# Building an Interface Against the Rep Protein of *Acinetobacter baumannii*

The target is the Rep protein from *Acinetobacter baumannii*, and the binder is a 63-residue miniprotein.

Target sequence: MTEKRREELKKGLETWKNVHRGSVMLLTLTFSHSQSESLKSLLERQRKAYKIFLETTKVKEIFKHFGVKYKIRSLEATYGQNGWHPHFHILLLGYFKIEDLMFRDLLAELWIKSCVRAGLNAPSMTHGLDLRDGTYADQYVSKWG

Starting binder sequence: MKDKIEVFVKLAEKVLKFMKKRGIKAEDVPVRVGLIEDDDNGFMYADIKDKDGNTIKRIPVTL

Predicted complex (target, then binder):
């Protein structure tokens, strides 16, 4: 089941790049956590923060500029000394130029505001959001599961 | 149909129980639980990975 779904995602990404001549960016969203907070409560607030972020007018304008057609979201949580660390990896399927990476800081500011509005501790500008080229996302997808 | 967050949390609890039973320390062996979503469906996985990202153990998931 999971193997079949991974293969479908890989083929979809190949079609997007080779047939539609699309590009891919990898957006990673994280937030600050507290050991006293349940994983369920953290994930619910993260879902709310993500919705606020995507509904933000400026985020919509930036994604329109990127030409985003499709989004593939992976919710992951890793376990460490301070408990669970959930984060999103989002593949943005659009038409990107390398200079579009300059929007990273503006998106990070908007993400921090979205986290605060959702009742989360504010992440840092450095760790809250990462935006990078996702051209080789097939390698990343194979590690998702 | 169950809420995906609740299923995710239950899977995370299963992974921690597995690690505790086997004496695996979280600082020694990174553990990841994931959910991939698209327009039609989501699927879930739980992997115990080494520091290089290789899967040591995969726990089956039913949604």
């Amino acid at each position: 089941m999971t193997e079949k779904r991974r293969e479908e995602l890989k083929k979809g990404l190949e079609t997007w790049k080779n047939v539609h001549r699309g590009s891919v960016m990898l957006l990673t969203l994280t937030f600050s956590h507290s050991q006293s907070e349940s994983l369920k409560s953290l994930l619910e607030r993260q879902r709310k923060a993500y919705k606020i972020f995507l509904e933000t007018t400026k985020v919509k304008e930036i994604f329109k500029h990127f030409g985003v057609k499709y989004k593939i979201r992976s919710l992951e949580a890793t376990y460490g000394q301070n408990g669970w660390h959930p984060h999103f990896h989002i593949l943005l399927l659009g038409y990107f130029k390398i200079e579009d990476l300059m929007f990273r800081d503006l998106l990070a500011e908007l993400w921090i505001k979205s986290c605060v509005r959702a009742g989360l501790n504010a992440p840092s500008m450095t760790h809250g959001l990462d935006l990078r080229d996702g051209t080789y996302a097939d390698q990343y997808v194979s590690k998702w599961g | 149909m169950k809420d995906k967050i609740e299923v995710f949390v239950k899977l995370a609890e299963k992974v921690l129980k597995f690690m505790k039973k086997r004496g695996i320390k979280a600082e020694d062996v990174p553990v990841r639980v994931g959910l991939i979503e698209d327009d039609d469906n989501g699927f879930m996985y739980a992997d115990i990975k080494d520091k290089d990202g290789n899967t040591i153990k995969r726990i089956p998931v039913t949604l």

Structures and outcomes alike are computed, not measured: the effect of each sequence change was inferred from how a structure prediction model scored the interface.

## The First Strand and the Helix

The first step combined three edits in the binder, E27D + E37R + D38S. Glu27 sat in the loop after the helix, Glu37 near the end of the first strand, and Asp38 in the loop that followed. The starting design, which served as the first reference, was not placed reliably on the target, so no contacts could be assigned to the old residues. The predicted affinity of the E27D + E37R + D38S variant, set against the reference, came out about even. The new side chains could not be assigned contacts either, so the result says little about the chemistry at these positions. The reference was kept.

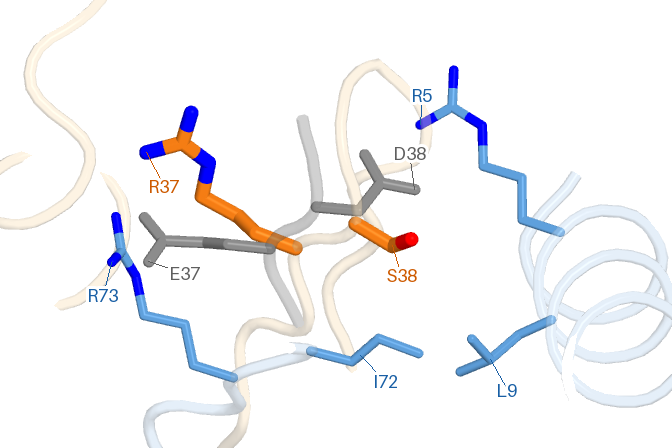
E37R and D38S in the binder, with the old side chains in gray, the new ones in orange, and target residues Arg5, Leu9, Ile72 and Arg73 in blue. Throughout, dashed lines are the polar contacts of just the one model drawn; only those that persist from model to model count as bonds in the text.

The second step made a single edit, L16I, in the binder's helix. It exchanged one greasy side chain for another of the same size but different shape. Leu16, too, had no dependable contacts to report. With L16I applied, predicted contact with the target persisted essentially unchanged. The variant still lacked a reliable placement, so the structures offer no explanation, and the starting design remained the reference.

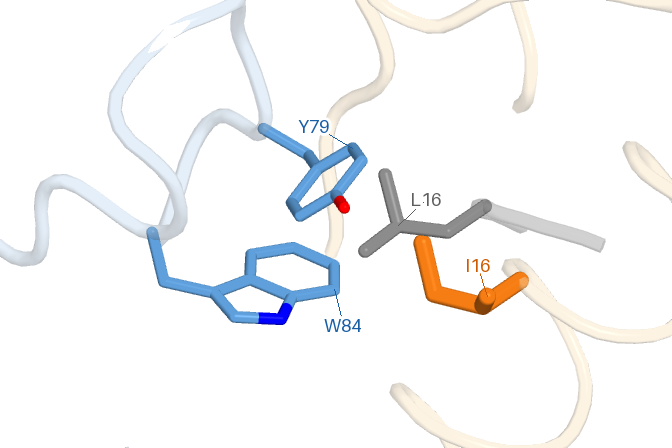
L16I in the binder's helix, drawn with target residues Tyr79 and Trp84.

The third step joined E6D + I36M + P60M. Glu6 lay in the helix, Ile36 in the first strand and Pro60 in the third strand, all still without assignable contacts. On E6D + I36M + P60M, predicted binding went up. The complex now had a defined arrangement. The binder's Asp6 formed a salt bridge with the target's Lys40, Met36 lay against Ile72, Ser74 and Trp144, and Met60 rested on Thr2. Opposite charges and added nonpolar surface are plausible contributors, but the three edits came together and their shares cannot be separated. All three were carried forward into a new reference.

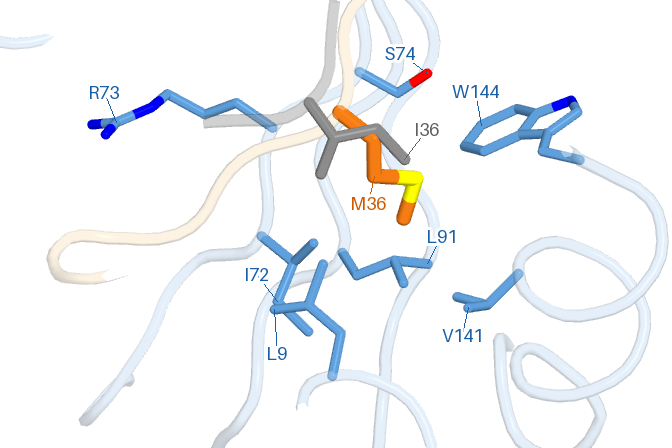
I36M in the binder's first strand, drawn with target residues including Ile72, Ser74 and Trp144.

The fourth step tried I5Y + L16F + Y45R. In the reference, the binder's Ile5 packed against Leu43, Glu44 and Arg47 of a target helix. Leu16, further along the binder's helix, covered Tyr79 and Trp84. Tyr45, in the second strand, hydrogen-bonded to Glu76 and stacked its bulk against Trp144. With I5Y + L16F + Y45R made, the binder was predicted to bind the target far worse. The dependable placement disappeared, and with it every contact listed for the three residues. Larger rings at two packed positions and a charge in place of an aromatic ring may have disturbed the fit, though no single edit can be blamed. The reference stood.

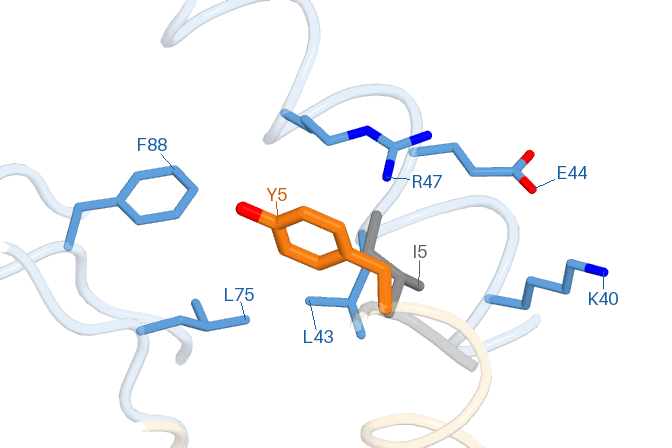
I5Y in the binder's helix, drawn with target residues including Leu43, Glu44 and Arg47.

## The Strands and the Chain's End

The fifth step was V61I, in the binder's third strand. Val61 made only slight contact with the target's Thr2. The predicted affinity of the V61I variant, set against the reference, came out about even. Ile61 met Thr2 just as lightly. One extra carbon group probably had too little target surface nearby to matter. The edit was not kept.

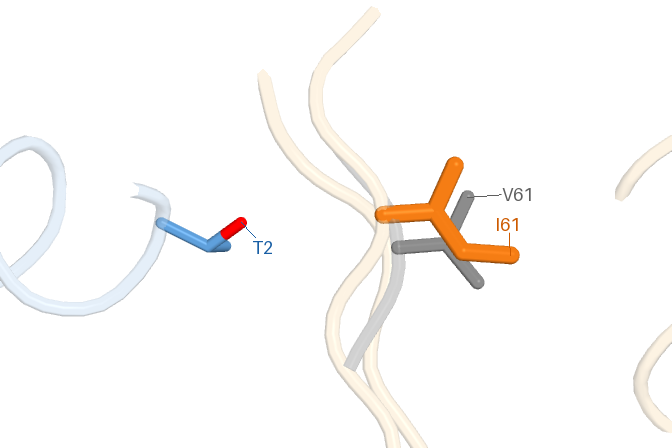
V61I in the binder's third strand, drawn with target residue Thr2.

The sixth step paired V31T + G34V, both in the first strand. This strand ran alongside a strand of the target. Val31 paired with Tyr79 backbone to backbone and also packed its side chain there, while Gly34 only grazed Leu75 and Glu76. With V31T + G34V applied, predicted contact with the target strengthened. Thr31 kept the backbone pairing without the side-chain packing, and Val34 now packed against Glu76. Elsewhere, the binder's Arg32 gained a hydrogen bond to the backbone of Lys143, while Asp39 lost a salt bridge with Arg73. Giving position 34 a side chain where glycine had none is a likely help, but the pair was never split. Both edits entered the new reference.

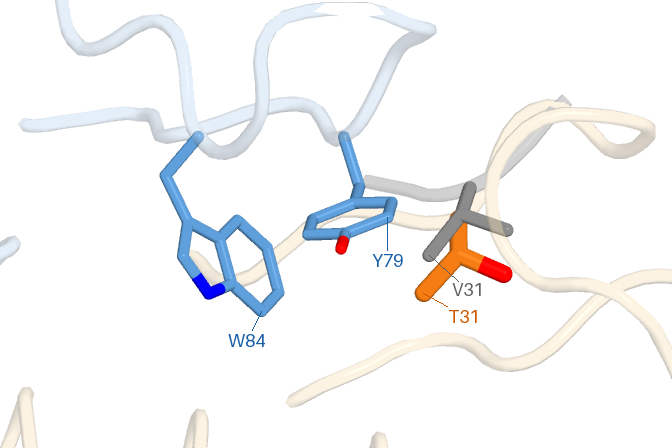
V31T in the binder's first strand, drawn with target residues Tyr79 and Trp84.

The seventh step was T62D, in the loop near the binder's end, where Thr62 had no lasting contact with the target. On T62D, predicted binding stayed about where it was. Asp62 settled against the target's Met1, while Arg32 lost its hydrogen bond to the backbone of Lys143 and Arg58 lost its contacts with Gly145. The new touch may have been too small, or too evenly offset, to shift the result. The reference was unchanged.

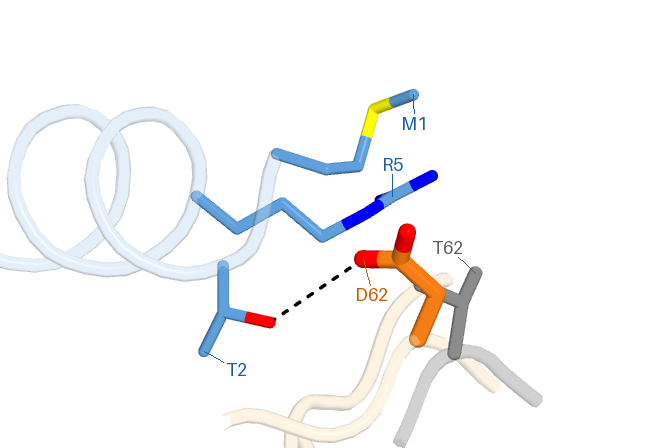
T62D near the binder's end, drawn with target residues Met1, Thr2 and Arg5.

The eighth step was F43L, in the second strand. The ring of Phe43 lay on the target's Thr2 and Arg5. With F43L made, the binder was predicted to bind the target about equally well. Leu43 kept the packing on Thr2 but not on Arg5, and two contacts from the first strand also dropped out. A smaller nonpolar side chain apparently preserved enough of the contact here. Phenylalanine stayed in the reference.

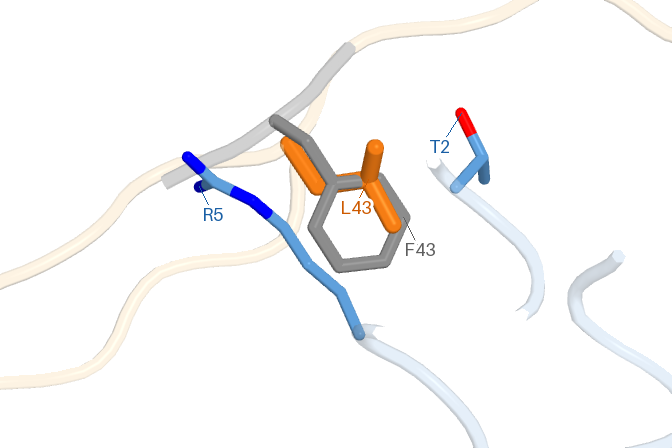
F43L in the binder's second strand, drawn with target residues Thr2 and Arg5.

## The Loops and the Far End of the First Strand

The ninth step was D3V, in the loop before the helix. Asp3 formed a salt bridge with the target's Arg47. The predicted affinity of the D3V variant, set against the reference, came out behind. Val3 had no lasting contact with the target. Valine carries no charge and cannot replace the salt bridge, which is the likely reason for the loss. Aspartate was retained.

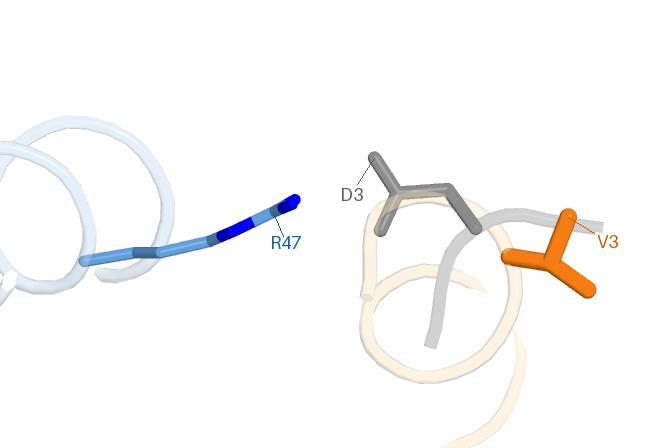
D3V in the loop before the binder's helix, drawn with target residue Arg47.

The tenth step was V29F, in the loop leading into the first strand, where Val29 barely met the target's Tyr79. With V29F applied, predicted contact with the target persisted at about the same strength. Phe29 found no lasting contact of its own. Small packing gains at the binder's Val15, Met19 and Ala26 accompanied a loss at Glu27. The large ring probably pointed at too little of the target to be useful. The edit was dropped.

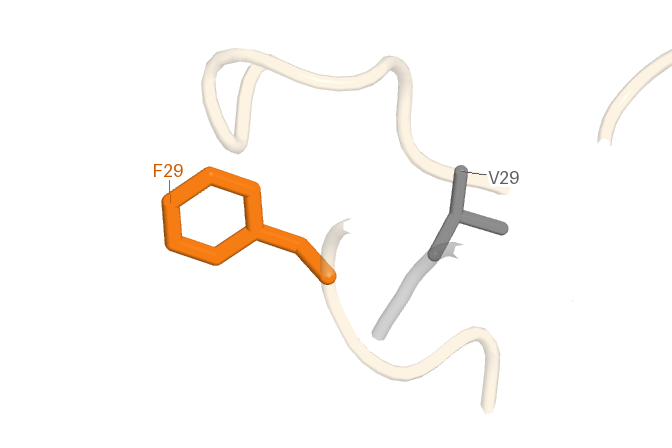
V29F in the loop before the binder's first strand, with the old binder laid onto the new pose and no target residue close enough to be drawn.

The eleventh step, M36V, returned to a position in the first strand that had been edited before. Met36 reached Ile72, Ser74 and Trp144. On M36V, predicted binding went up. Val36 itself touched less, keeping only Trp144, but its neighbors gained: Asp38 packed on Leu9, and Asn41 packed on Arg5 and hydrogen-bonded to Glu8. Perhaps the smaller side chain let the adjoining loop sit closer. Valine joined the reference.

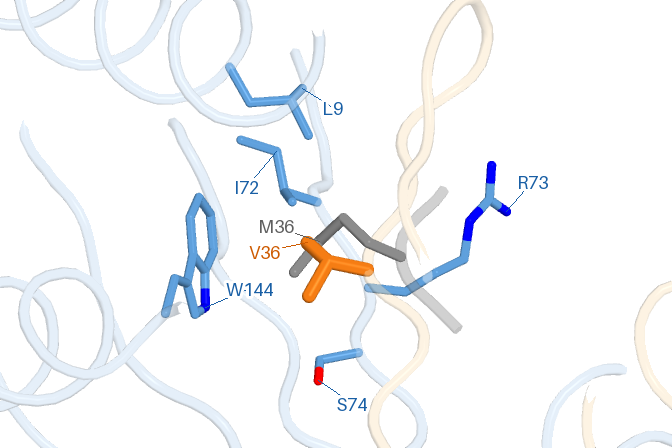
M36V in the binder's first strand, drawn with target residues including Ile72, Ser74 and Trp144.

The twelfth step combined I5M + A26G + N41Y. Ile5 in the helix packed on Leu43, Glu44 and Arg47. Ala26, in the loop after the helix, packed on Tyr79. Asn41, in the loop between the first two strands, packed on Arg5 and hydrogen-bonded to that residue's backbone and to Glu8. With I5M + A26G + N41Y made, the binder was predicted to bind the target far worse. Met5 still packed on the target helix, Gly26 barely met Tyr79 and Gly80, and Tyr41 kept only packing on Glu8. The lost hydrogen bonds at position 41 may have contributed, but the edits were not tested apart. None was kept.

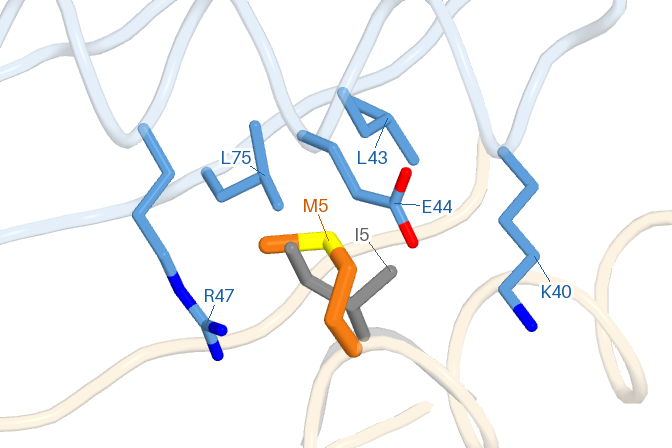
I5M in the binder's helix, drawn with target residues including Leu43, Glu44 and Arg47.

The thirteenth step was R58N, in the third strand. Arg58 packed on the target's Gly145 but also lay near Arg6, which carries the same charge. The predicted affinity of the R58N variant, set against the reference, came out ahead. Asn58 only skimmed Gly145, while Thr31 now packed on Tyr79. Removing a positive charge from the neighborhood of Arg6 probably outweighed the lost packing. Asparagine was carried forward.

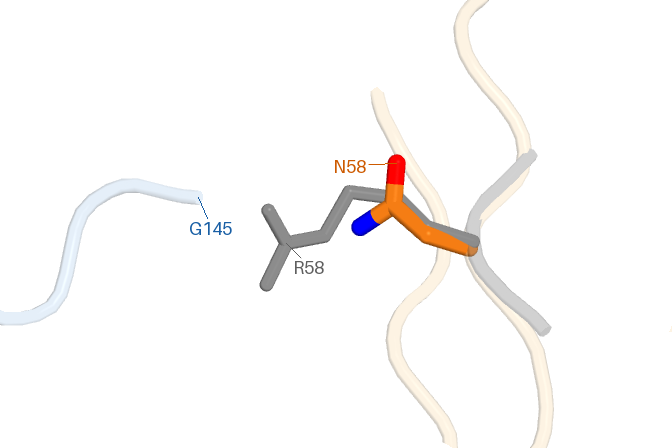
R58N in the binder's third strand, drawn with target residue Gly145.

## The Helix Face and the Middle of the First Strand

The fourteenth step was F8V, in the helix. Phe8 packed on the target's Leu43, Leu75 and Ala77, bridging a helix and a strand. With F8V applied, predicted contact with the target weakened. Val8 reached only Leu43. A few contacts appeared elsewhere, but evidently did not compensate. Valine is probably too small to fill the space the ring had occupied, and phenylalanine stayed.

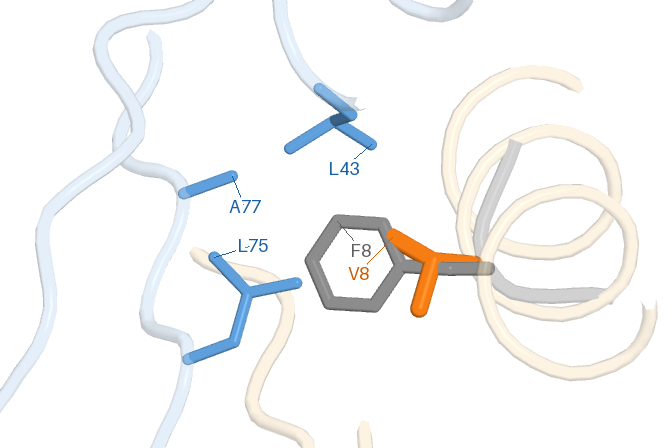
F8V in the binder's helix, drawn with target residues Leu43, Leu75 and Ala77.

The fifteenth step was A26P, in the loop after the helix, where Ala26 packed on Tyr79. On A26P, predicted binding stayed about the same. Pro26 packed on Tyr79 as well, so one small nonpolar residue seems to have substituted for another. The reference kept its alanine.

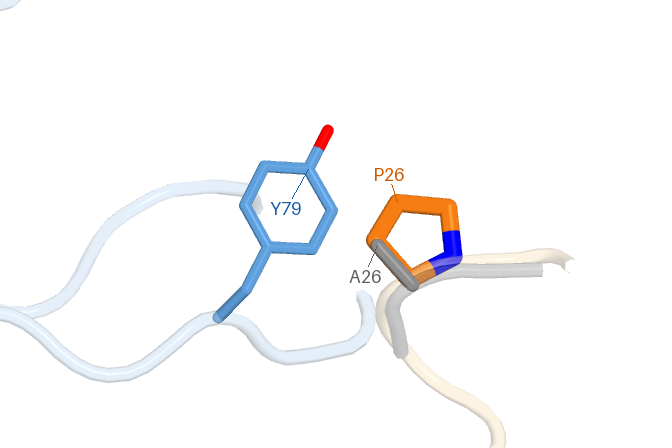
A26P in the loop after the binder's helix, drawn with target residue Tyr79.

The sixteenth step was L35I, in the middle of the first strand. Leu35 paired backbone to backbone with the target's Leu75. With L35I made, the binder was predicted to bind the target far worse. Yet Ile35 kept that pairing, packed on Leu75 and added a backbone hydrogen bond to Ser74. Some contacts from Glu27 and Asn41 were lost, but the listed contacts do not explain so large a drop. Leucine was retained.

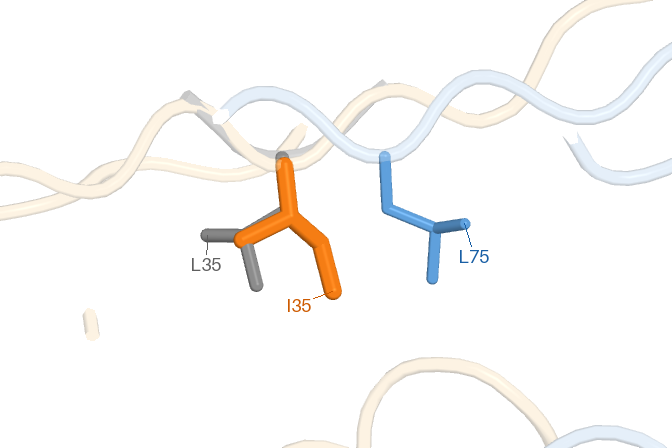
L35I in the binder's first strand, drawn with target residue Leu75.

## The Second Strand and Its Surroundings

The seventeenth step was Y45F, in the second strand. Tyr45 packed on Trp144 and Gly145 and hydrogen-bonded to the backbone of Gly145. The predicted affinity of the Y45F variant, set against the reference, came out behind. Phe45 kept the packing but lost the hydrogen bond. Since the edit removes only a hydroxyl group, that lost bond is the likely cause. Tyrosine stayed.

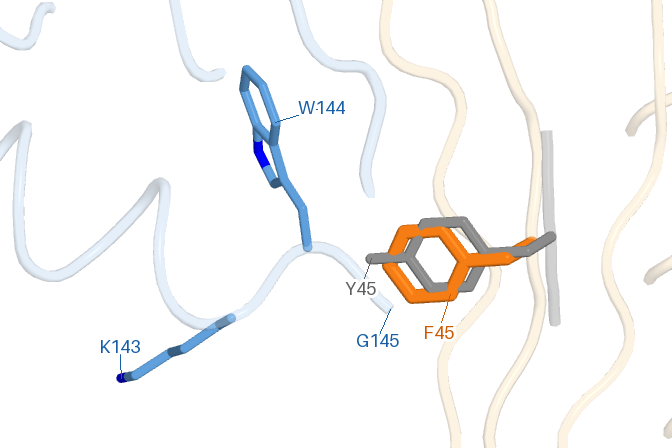
Y45F in the binder's second strand, drawn with target residues Lys143, Trp144 and Gly145.

The eighteenth step tested D38T + Y45F. Asp38, in the loop after the first strand, packed on Leu9, and Tyr45 made the contacts just described. With D38T + Y45F applied, predicted contact with the target weakened. Thr38 moved its packing to Ile72, Phe45 again lacked the hydrogen bond to Gly145, and Asn41 lost its bond to Glu8. The missing hydroxyl again offers a likely reason, while the effect of D38T remains unisolated. Neither edit was adopted.

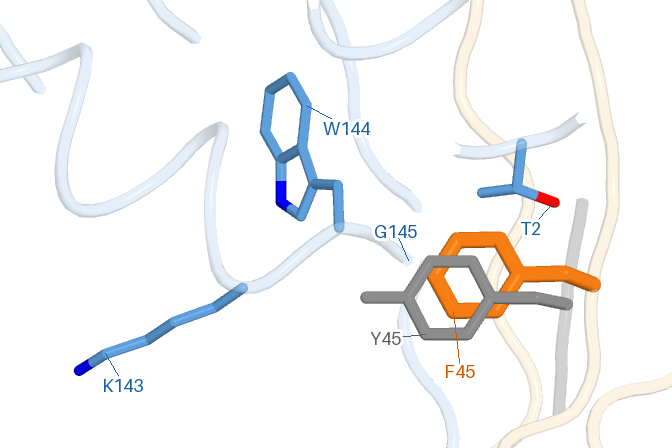
Y45F, from the step that also carried D38T, drawn with target residues including Trp144 and Gly145.

The nineteenth step repeated T62D, now on the newer reference, in which Thr62 lightly touched Thr2. On T62D, predicted binding again stayed about where it was. Asp62 hydrogen-bonded to Thr2, a gain perhaps too minor at this edge to register. The reference did not change.

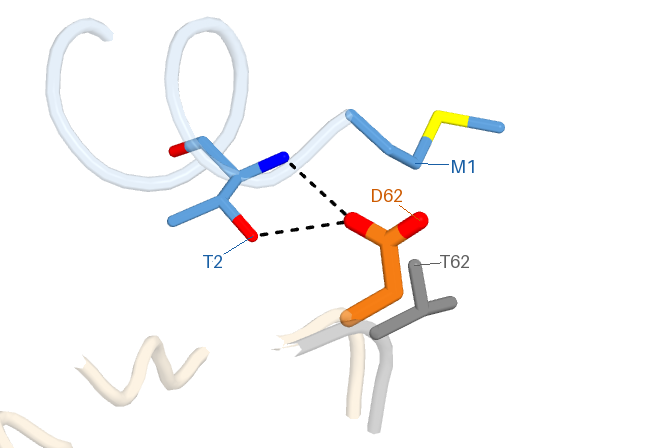
T62D near the binder's end, drawn with target residues Met1 and Thr2.

The best design overall was therefore the one reached with R58N. It carried E6D, V31T, G34V, M36V, R58N and P60M, with position 36 having passed from isoleucine through methionine to valine. It was predicted to bind far better than the starting design.

Final binder sequence: MKDKIDVFVKLAEKVLKFMKKRGIKAEDVPTRVVLVEDDDNGFMYADIKDKDGNTIKNIMVTL

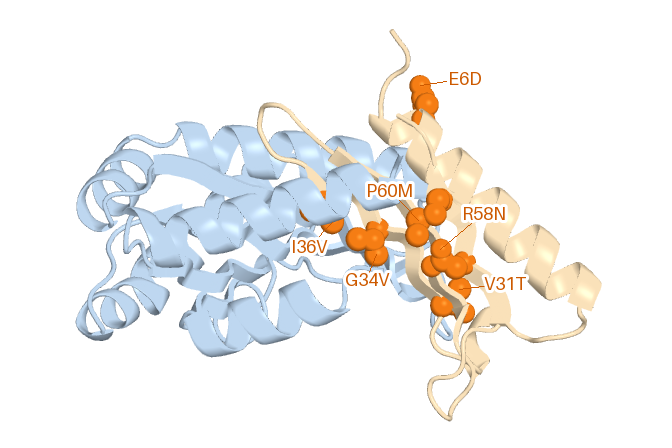
The whole final complex, with the target in pale blue, the binder in pale orange, and the side chains that differ from the start as orange spheres.

## What This Target Wants from a Binder

The predictions favor a binder that lays one strand beside the target's strand from Arg73 to Tyr79 and a helix against the target helix containing Lys40, Leu43 and Arg47.

On the binder's helix, position 8 favors a large aromatic side chain. Ile5 and Leu16 also line this face, but the edits there came in groups or before the complex was defined, so their exact needs are uncertain. Acidic residues suit the basic edge: Asp3 pairs with Arg47, where losing the charge was costly, and Asp6 pairs with Lys40, though its benefit was never isolated.

Along the first strand, position 35 favors leucine for reasons the contacts leave open. Valine did better than methionine at position 36, and a side chain at 34 probably helps. In the second strand, position 45 wants tyrosine, both for packing on Trp144 and for its hydrogen bond to Gly145. Position 43 accepts phenylalanine or leucine. Asn41 is well connected to Arg5 and Glu8, but its value was not tested alone.

Positions 26, 29, 61 and 62 tolerated the single edits tried, so they offer little leverage. The clearest things to avoid are a positive charge at position 58, near Arg6, a shrunken side chain at position 8, and the loss of polar or charged partners at positions 3 and 45.